A surface built mostly from β-strands poses an awkward chemical problem: a binder has to cover exposed nonpolar atoms while also finding partners for the charged groups among them. Such a site was the one addressed here, on elongation factor Tu from Pseudomonas, the protein that delivers aminoacyl-tRNA to the ribosome. The binder was a nanobody of 116 residues. All the structures and binding effects that follow were predicted by computation, and none was measured.

The target sequence was: MMIIALLLDGTPRNGVERGQVLAKPGTINAYSRFEAQIYLIPHEEGGRLSPIHEGWKSQFFFRTLDVTGTCELSSRVQMVEPGQHATVTVTLIAPIAMQPELRFAIREAGRTVGAGVVTRPLS

The starting nanobody was: EVQLVESGGGQVETGGSLRLSCQASGSISSLDKVAWFRQRPGKEREFVATIYIRYELITYGSSVKGRFTISRDNAKSTVYLQMNSLKPEDTAVYYCYAQKGRTGSWGQGTQVTVSS

Structure prediction before any mutation:
């Protein structure tokens, strides 16, 4: 409940000044599973030393909230190295209001190790 | 290949502020990231700050977090580094770096000197 309430409260309405889609204000569905493009920060910039593999678990930071989630890699991708982009499917332990182009950070133990953008909410 | 020109370096007293600029020859929006690095006397080049363009993510080196702010102005094709609360150990040549795909480009650097 608190996560859902924060997401509904936290939906910014900056479209009023920037011409965003004001015709659909505040209507955001919650999803726990989505496709995203992610980027892993290189080690020299404070990122991970090692690659990630199928089933990688991490914290997904949306605005002000960390939510635990698990990454599924494409069947053709065995790992993603620091400094690489990848298309992944993420399953969160709790739903988050989202739509395509929502951006998020990926964190481990409070340290940002990557970033991503939602490409397609699923369920 | 994007070309980068840094400016805004100079001499300032401890506790002072400077704003560095990095002007890119093309659109910043087409880049993966723009970053600042610095090389202190006798040291290896070290990370200062990055803005990851598509992800709208900003990261900072631990020694500058809270004092430095990276930002951009797309209309001017420029990335800035606002440096506040400067210390003598911030004395360095500051380099702008931009990356797209596997191609990276460095500026020539701008000197920042912080006197005690």
């Amino acid at each position: 409940m608190m996560i859902i309430a924060l997401l509904l409260d936290g939906t910014p309405r900056n479209g009023v000044e920037r011409g965003q889609v004001l015709a659909k204000p505040g209507t955001i569905n919650a999803y726990s599973r989505f496709e995203a493009q992610i980027y892993l920060i290189p080690h020299e910039e404070g990122g991970r030393l090692s690659p990630i593999h199928e089933g990688w678990k991490s914290q997904f930071f949306f605005r002000t909230l960390d939510v635990t989630g698990t990454c599924e890699l494409s069947s053709r991708v065995q790992m993603v190295e620091p400094g690489q982009h990848a298309t992944v499917t993420v399953t969160l332990i709790a739903p988050i209001a989202m739509q395509p182009e929502l951006r998020f950070a990926i964190r481990e133990a409070g340290r940002t190790v990557g970033a991503g953008v939602v490409t397609r909410p699923l369920s | 290949e994007v070309q980068l020109v840094e400016s805004g370096g100079g001499q300032v007293e401890t506790g002072g502020s400077l704003r560095l600029s990095c002007q890119a020859s093309g659109s910043i929006s087409s880049l993966d990231k723009v970053a600042w690095f610095r090389q202190r006397p006798g040291k290896e080049r070290e990370f200062v700050a990055t803005i990851y363009i598509r992800y709208e993510l900003i990261t900072y080196g631990s020694s500058v977090k809270g004092r430095f702010t990276i930002s951009r102005d797309n209309a001017k094709s420029t990335v800035y580094l606002q440096m506040n609360s400067l210390k003598p150990e911030d004395t360095a040549v500051y380099y702008c770096y931009a990356q797209k795909g596997r191609t990276g480009s460095w500026g020539q650097g701008t000197q920042v000197t912080v006197s005690s």

Residues are numbered sequentially along each chain, not by an antibody scheme. In the starting model, the target's loop residue E45 formed a salt bridge with the binder's K33 in CDR1, lay against framework F47, and accepted hydrogen bonds from T50 and Y52 in CDR2. Y52 also rested on the target's Y39 and I41. Further along CDR2, the backbone of R54 and the side chain of E56 engaged the target's R103, while Y55 and L57 lay on the strands. Each step edited the working design, meaning the best one so far.

The first step was Y55F, and with it the binder was predicted to bind about equally well. The binder's Y55 had lain against the target's I38, Y39, H85, A115 and G116, hydrogen-bonding to H85 and the I38 backbone. Phenylalanine lost those bonds and the I38 packing but kept the rest, suggesting that the hydroxyl was dispensable. The working design kept tyrosine.

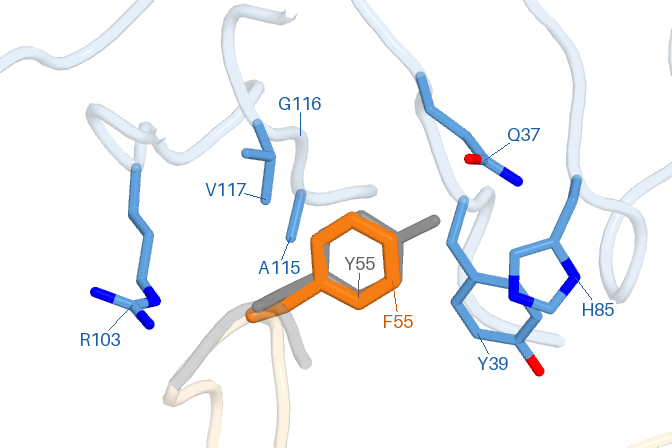
Y55F near the target's Y39, H85, A115 and G116, with the old side chain gray, the new one orange and target residues blue. These views use one predicted model apiece and draw its polar contacts as dashes; the text counts only contacts that most of the models share.

D32E, in CDR1, left the predicted interaction essentially undisturbed. The binder's D32 had only grazed the target's H85, and the longer glutamate found no lasting partner. The T50 bond to E45 and the Y52 contact with I41 disappeared at no evident cost. The edit was not kept.

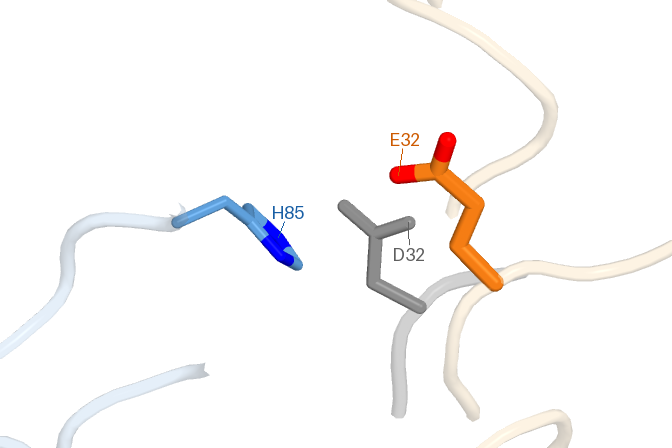
D32E beside the target's H85.

Judged against the working design, the Y55Q variant's predicted hold was far looser. No reliable bound arrangement emerged, so there were no new contacts to read. Glutamine can hydrogen-bond, but it probably could not replace the broad ring lying against the target's Y39, A115 and G116.

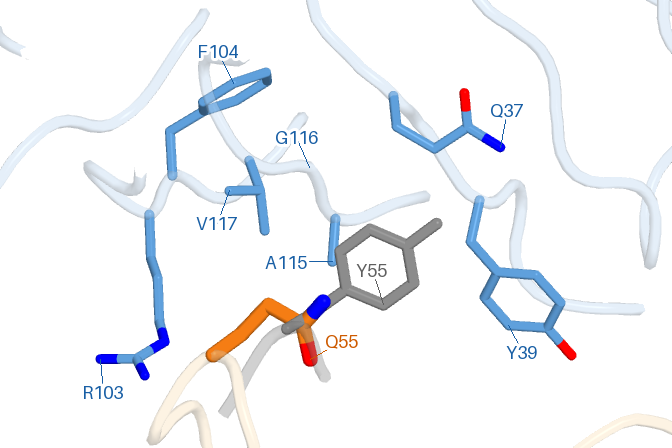
Y55Q with the target's Y39, R103, A115 and G116.

With Y55L, the binder was expected to bind far worse, and again the model could not place it with confidence. Leucine is nonpolar like phenylalanine, but branched and shorter. The contrast suggested that this patch of the target required a suitable shape as well as hydrophobicity.

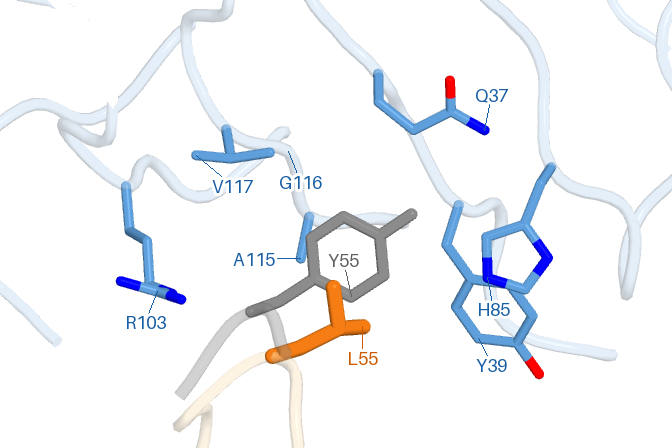
Y55L with the target's Y39, H85, A115 and G116.

Due to D32H, the predicted interaction was reinforced. Where aspartate had skimmed the target's H85, histidine settled against its Y39, plausibly because a flat imidazole suits an aromatic neighbor. The binder's Y52 gained packing with the target's E45, and T59 a hydrogen bond to it, while Y52 left I41 and Y55 lost its bond to the I38 backbone. D32H entered the working design.

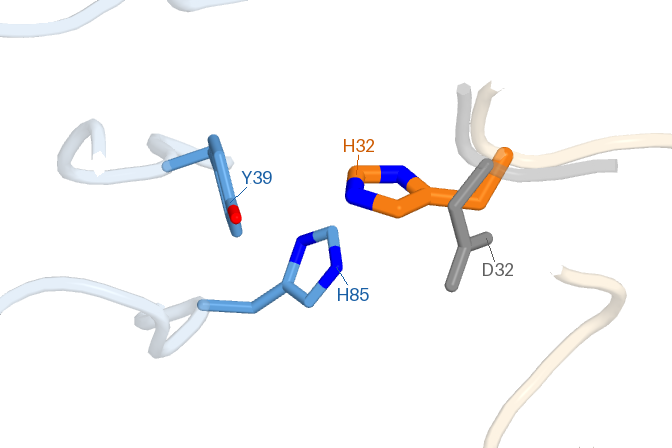
D32H beside the target's Y39 and H85.

Relative to this new working design, Y55S had a much looser predicted hold, with no dependable placement on the target. Tyrosine had been covering the target's I38, Y39, H85 and the stretch from A115 to V117. Serine offered a hydroxyl without the ring, and presumably left that surface bare.

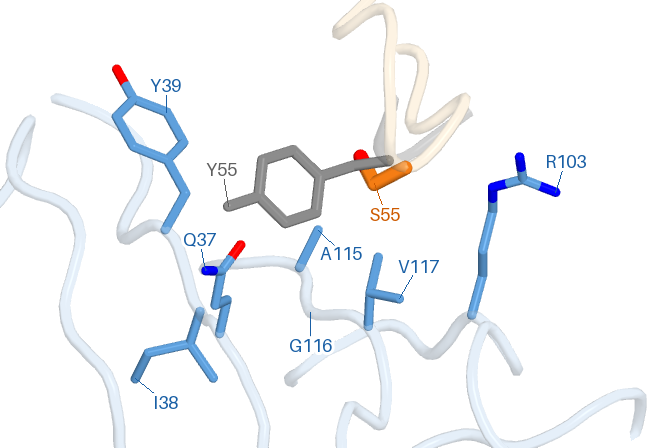
Y55S with the target's I38, Y39, A115 and V117.

Once R54Y was made, the binder was predicted to bind better. The hydrogen bond from the binder's backbone to the target's R103 survived, and the new ring reached the target's V117. That nonpolar contact may explain the gain, perhaps helped by removing a positive charge near R103. R54Y was carried forward alongside D32H.

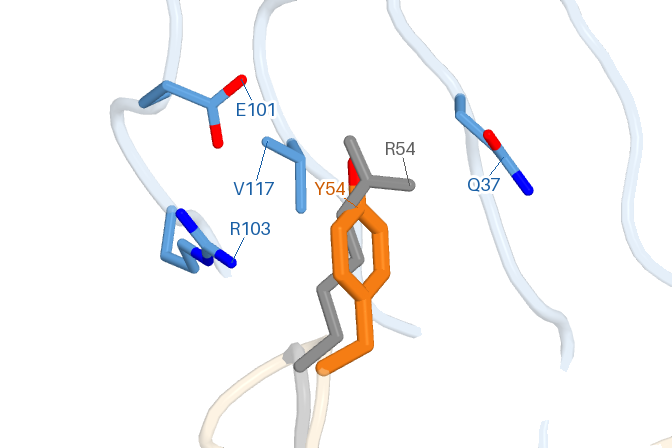
R54Y with the target's Q37, E101, R103 and V117.

Y55K severely undermined the predicted interaction. In the working design, Y55 now touched the target's Q37 too, and hydrogen-bonded to Q37, H85 and the I38 backbone. The lysine variant yielded no trustworthy complex. A flexible, charged chain was probably a poor substitute for a ring, especially near the target's positive R103.

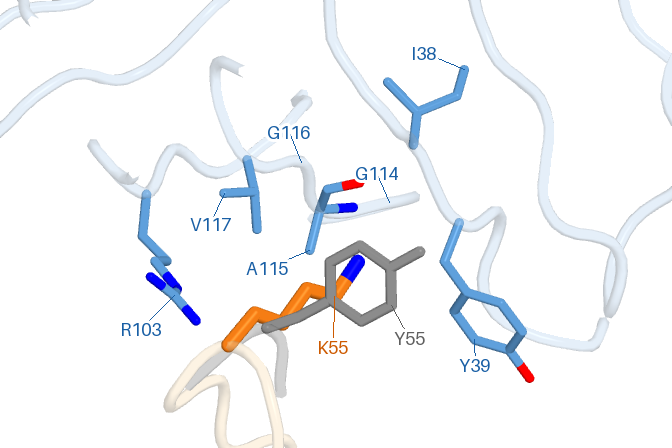
Y55K laid onto the earlier design's pose, with the target's Y39, R103, A115 and G116.

Compared with the working design, the H32V variant's modelled hold was looser. Histidine had leaned on the target's Y39, whereas valine made no persistent contact. This supported the idea that the binder's position 32 benefited from a ring able to reach Y39, so histidine stayed.

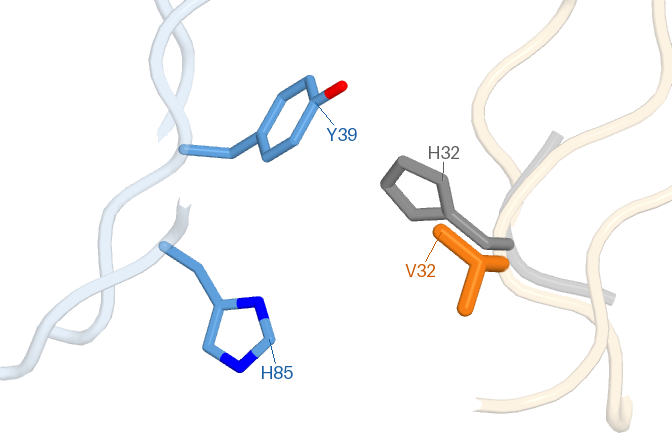
H32V beside the target's Y39 and H85.

With Y55R, the binder was predicted to bind far worse, and its position on the target became uncertain. Arginine has a flat guanidinium group, but that group is charged and sits on a long tether. It apparently could not reproduce tyrosine's fit against the target's Y39, A115 and G116.

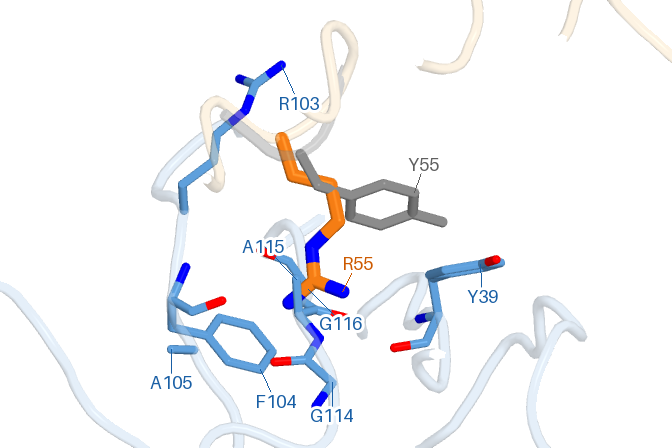
Y55R laid onto the earlier design's pose, with the target's Y39, R103, A115 and G116.

Due to Y54T, the computed interaction was badly weakened. Threonine kept the backbone bond to the target's R103 but lost the contact with V117, so that bond alone did not secure the position. The arginine originally there had also lacked the V117 contact, so this loss may be only part of the explanation.

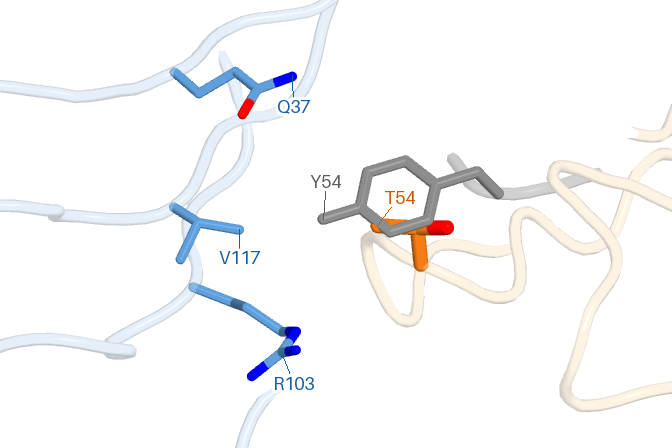
Y54T with the target's Q37, R103 and V117.

Set against the working design, Y52D had a far looser predicted hold. The binder's Y52 had bridged the target's Y39 and E45, resting on the former and hydrogen-bonding to the latter. Aspartate only brushed Y39. The binder also lost the H32 contact with Y39, the T50 bond to E45 and the E56 salt bridge to R103, suggesting that the tyrosine had steadied its neighbors.

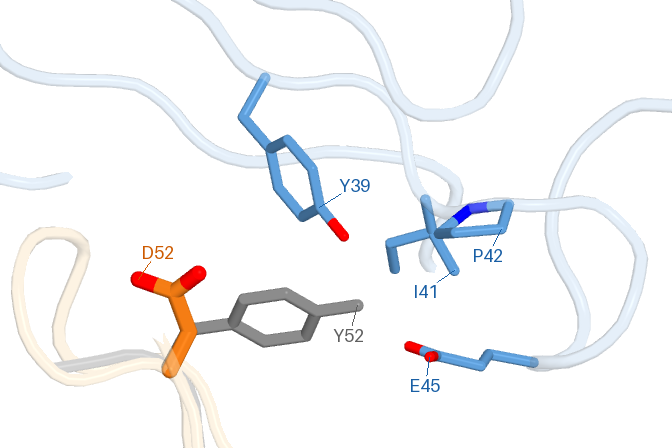
Y52D with the target's Y39, I41, P42 and E45.

When L57R was made, binding was expected to be much worse, and no convincing complex was found. The binder's leucine had nestled among the target's I41, T112 and A115. That largely nonpolar patch probably offered too little compensation for stripping water from a charged group.

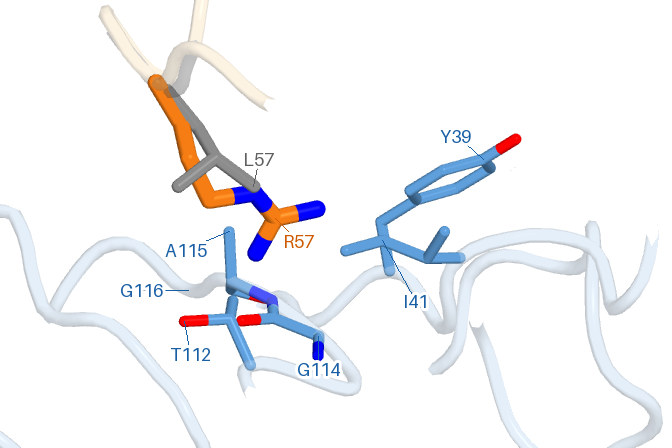
L57R laid onto the earlier design's pose, with the target's I41, T112 and A115.

L57Y left the predicted interaction about as strong as before. Tyrosine covered the same target residues, I41, T112 and A115, and added a hydrogen bond to T112, while the binder's Y54 gained contact with Q37. The patch evidently had room for a larger uncharged group, but the added contacts brought no clear advantage, and leucine stayed.

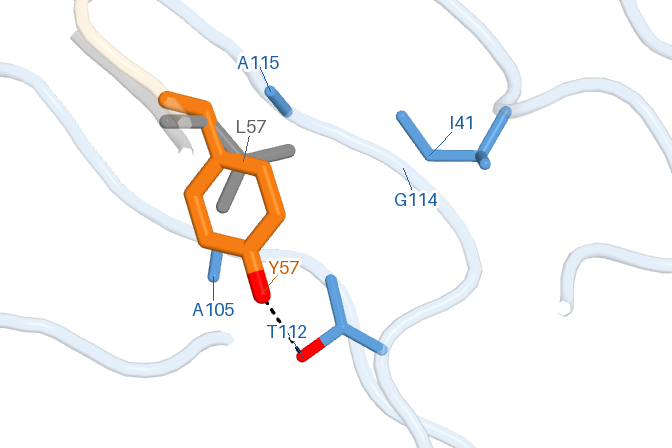
L57Y with the target's I41, T112 and A115.

Judged against the working design, the Y52S variant's expected hold was far looser. Serine kept up no contact with the target, and the binder's T50 again lost its bond to E45. Since serine is neutral, charge alone could not account for the trouble at position 52; losing the long aromatic side chain seemed sufficient.

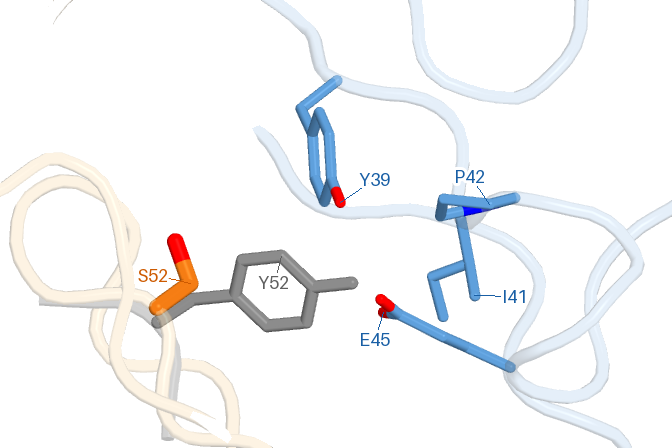
Y52S with the target's Y39, I41, P42 and E45.

With Y52E, the binder was predicted to bind far worse. Glutamate did lie against the target's Y39 and hydrogen-bond to it, but it brought a negative charge close to E45, where tyrosine had donated a hydrogen bond. The binder's H32 lost Y39, T50 lost its bond to E45, and L57 lost T112. Repulsion probably compounded the absence of the ring.

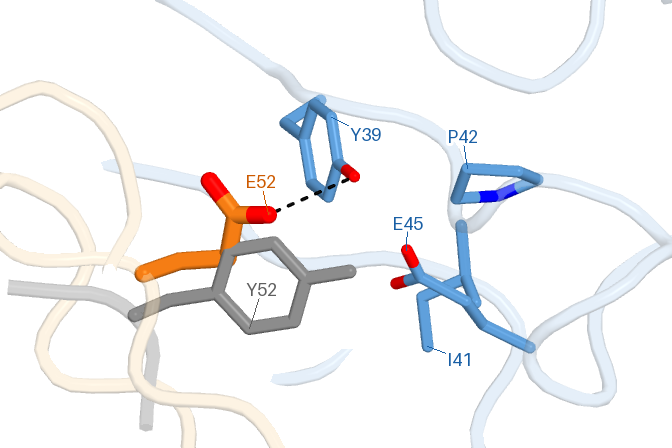
Y52E with the target's Y39, I41, P42 and E45.

Due to Y54L, the modelled interaction was greatly undermined. Like threonine, leucine preserved the backbone bond to the target's R103 without reaching V117. The binder's Y55 also slipped from Q37 and V117, and L57 from I41. Hydrophobicity was apparently not enough without tyrosine's reach and flat shape.

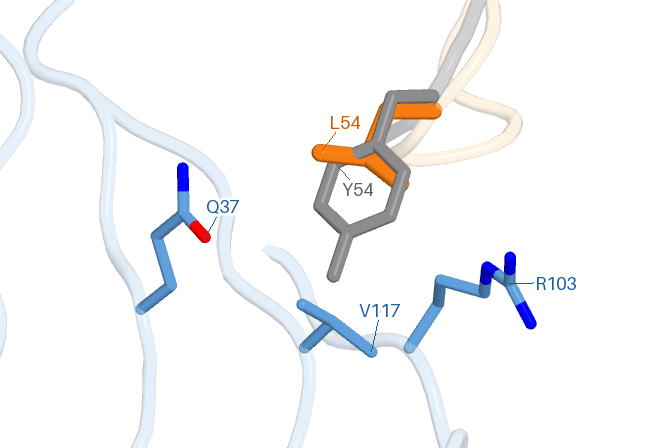
Y54L with the target's Q37, R103 and V117.

Beside the working design, Y55P had a looser predicted hold, though the drop was smaller than for the other nonaromatic replacements. Proline lay against the target's Y39, R103, A115 and G116, with a backbone hydrogen bond to Y39, but gave up Q37, I38, H85 and V117. The binder's Y54 traded its backbone bond to R103 for packing there and a bond to the target's E101, L57 reached Y39, and E56 lost R103 altogether. This rearrangement seemed to compensate only in part.

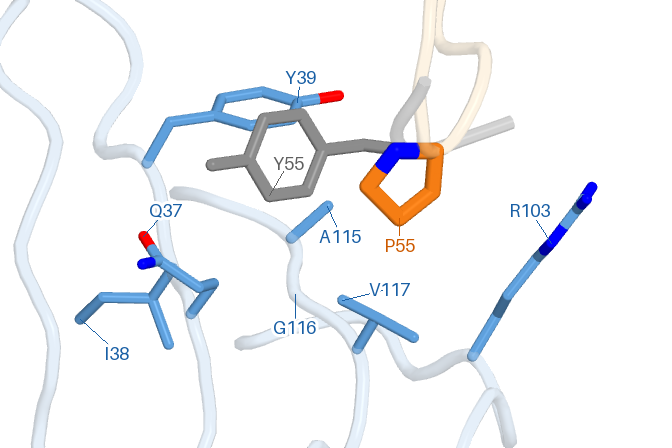
Y55P with the target's Y39, R103, A115 and G116.

With E56D, the binder was expected to bind worse. Glutamate had lain along the target's R103 and formed a salt bridge with it, while aspartate made only glancing contact. The charge was unchanged, so the likely cause was a side chain one methylene too short. Glutamate stayed.

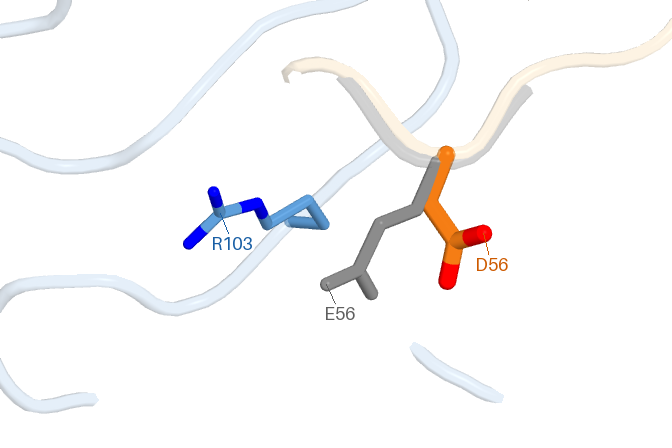
E56D beside the target's R103.

The best design overall was therefore D32H/R54Y. It was predicted to bind far better than the starting nanobody, and its interface was modelled with confidence.

Its sequence was: EVQLVESGGGQVETGGSLRLSCQASGSISSLHKVAWFRQRPGKEREFVATIYIYYELITYGSSVKGRFTISRDNAKSTVYLQMNSLKPEDTAVYYCYAQKGRTGSWGQGTQVTVSS

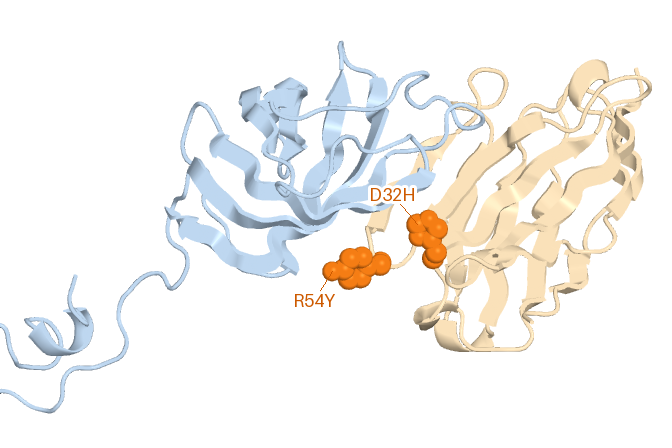
The final complex, with the target pale blue, the binder pale orange and the side chains that differ from the start as orange spheres.

Taken together, the predictions favored a binder that laid rings on this target's strands and paired the charges beside them. CDR2 carried most of the interface. Binder position 55 needed an aromatic ring against the target's Y39, H85, A115 and G116, with the hydroxyl apparently optional. Tyrosine was preferred at 52, spanning Y39 and E45, and at 54, reaching V117, while histidine at 32 added contact with Y39. Position 57 accepted leucine or tyrosine against I41, T112 and A115, and position 56 needed glutamate's length to pair with R103. The binder's K33, F47 and T50 surrounded the target's E45 in the final model, although no edit tested them. The predictions argued against nonaromatic side chains at 55, small or acidic ones at 52, short branched ones at 32 and 54, a positive charge at 57, and a shortened acid at 56.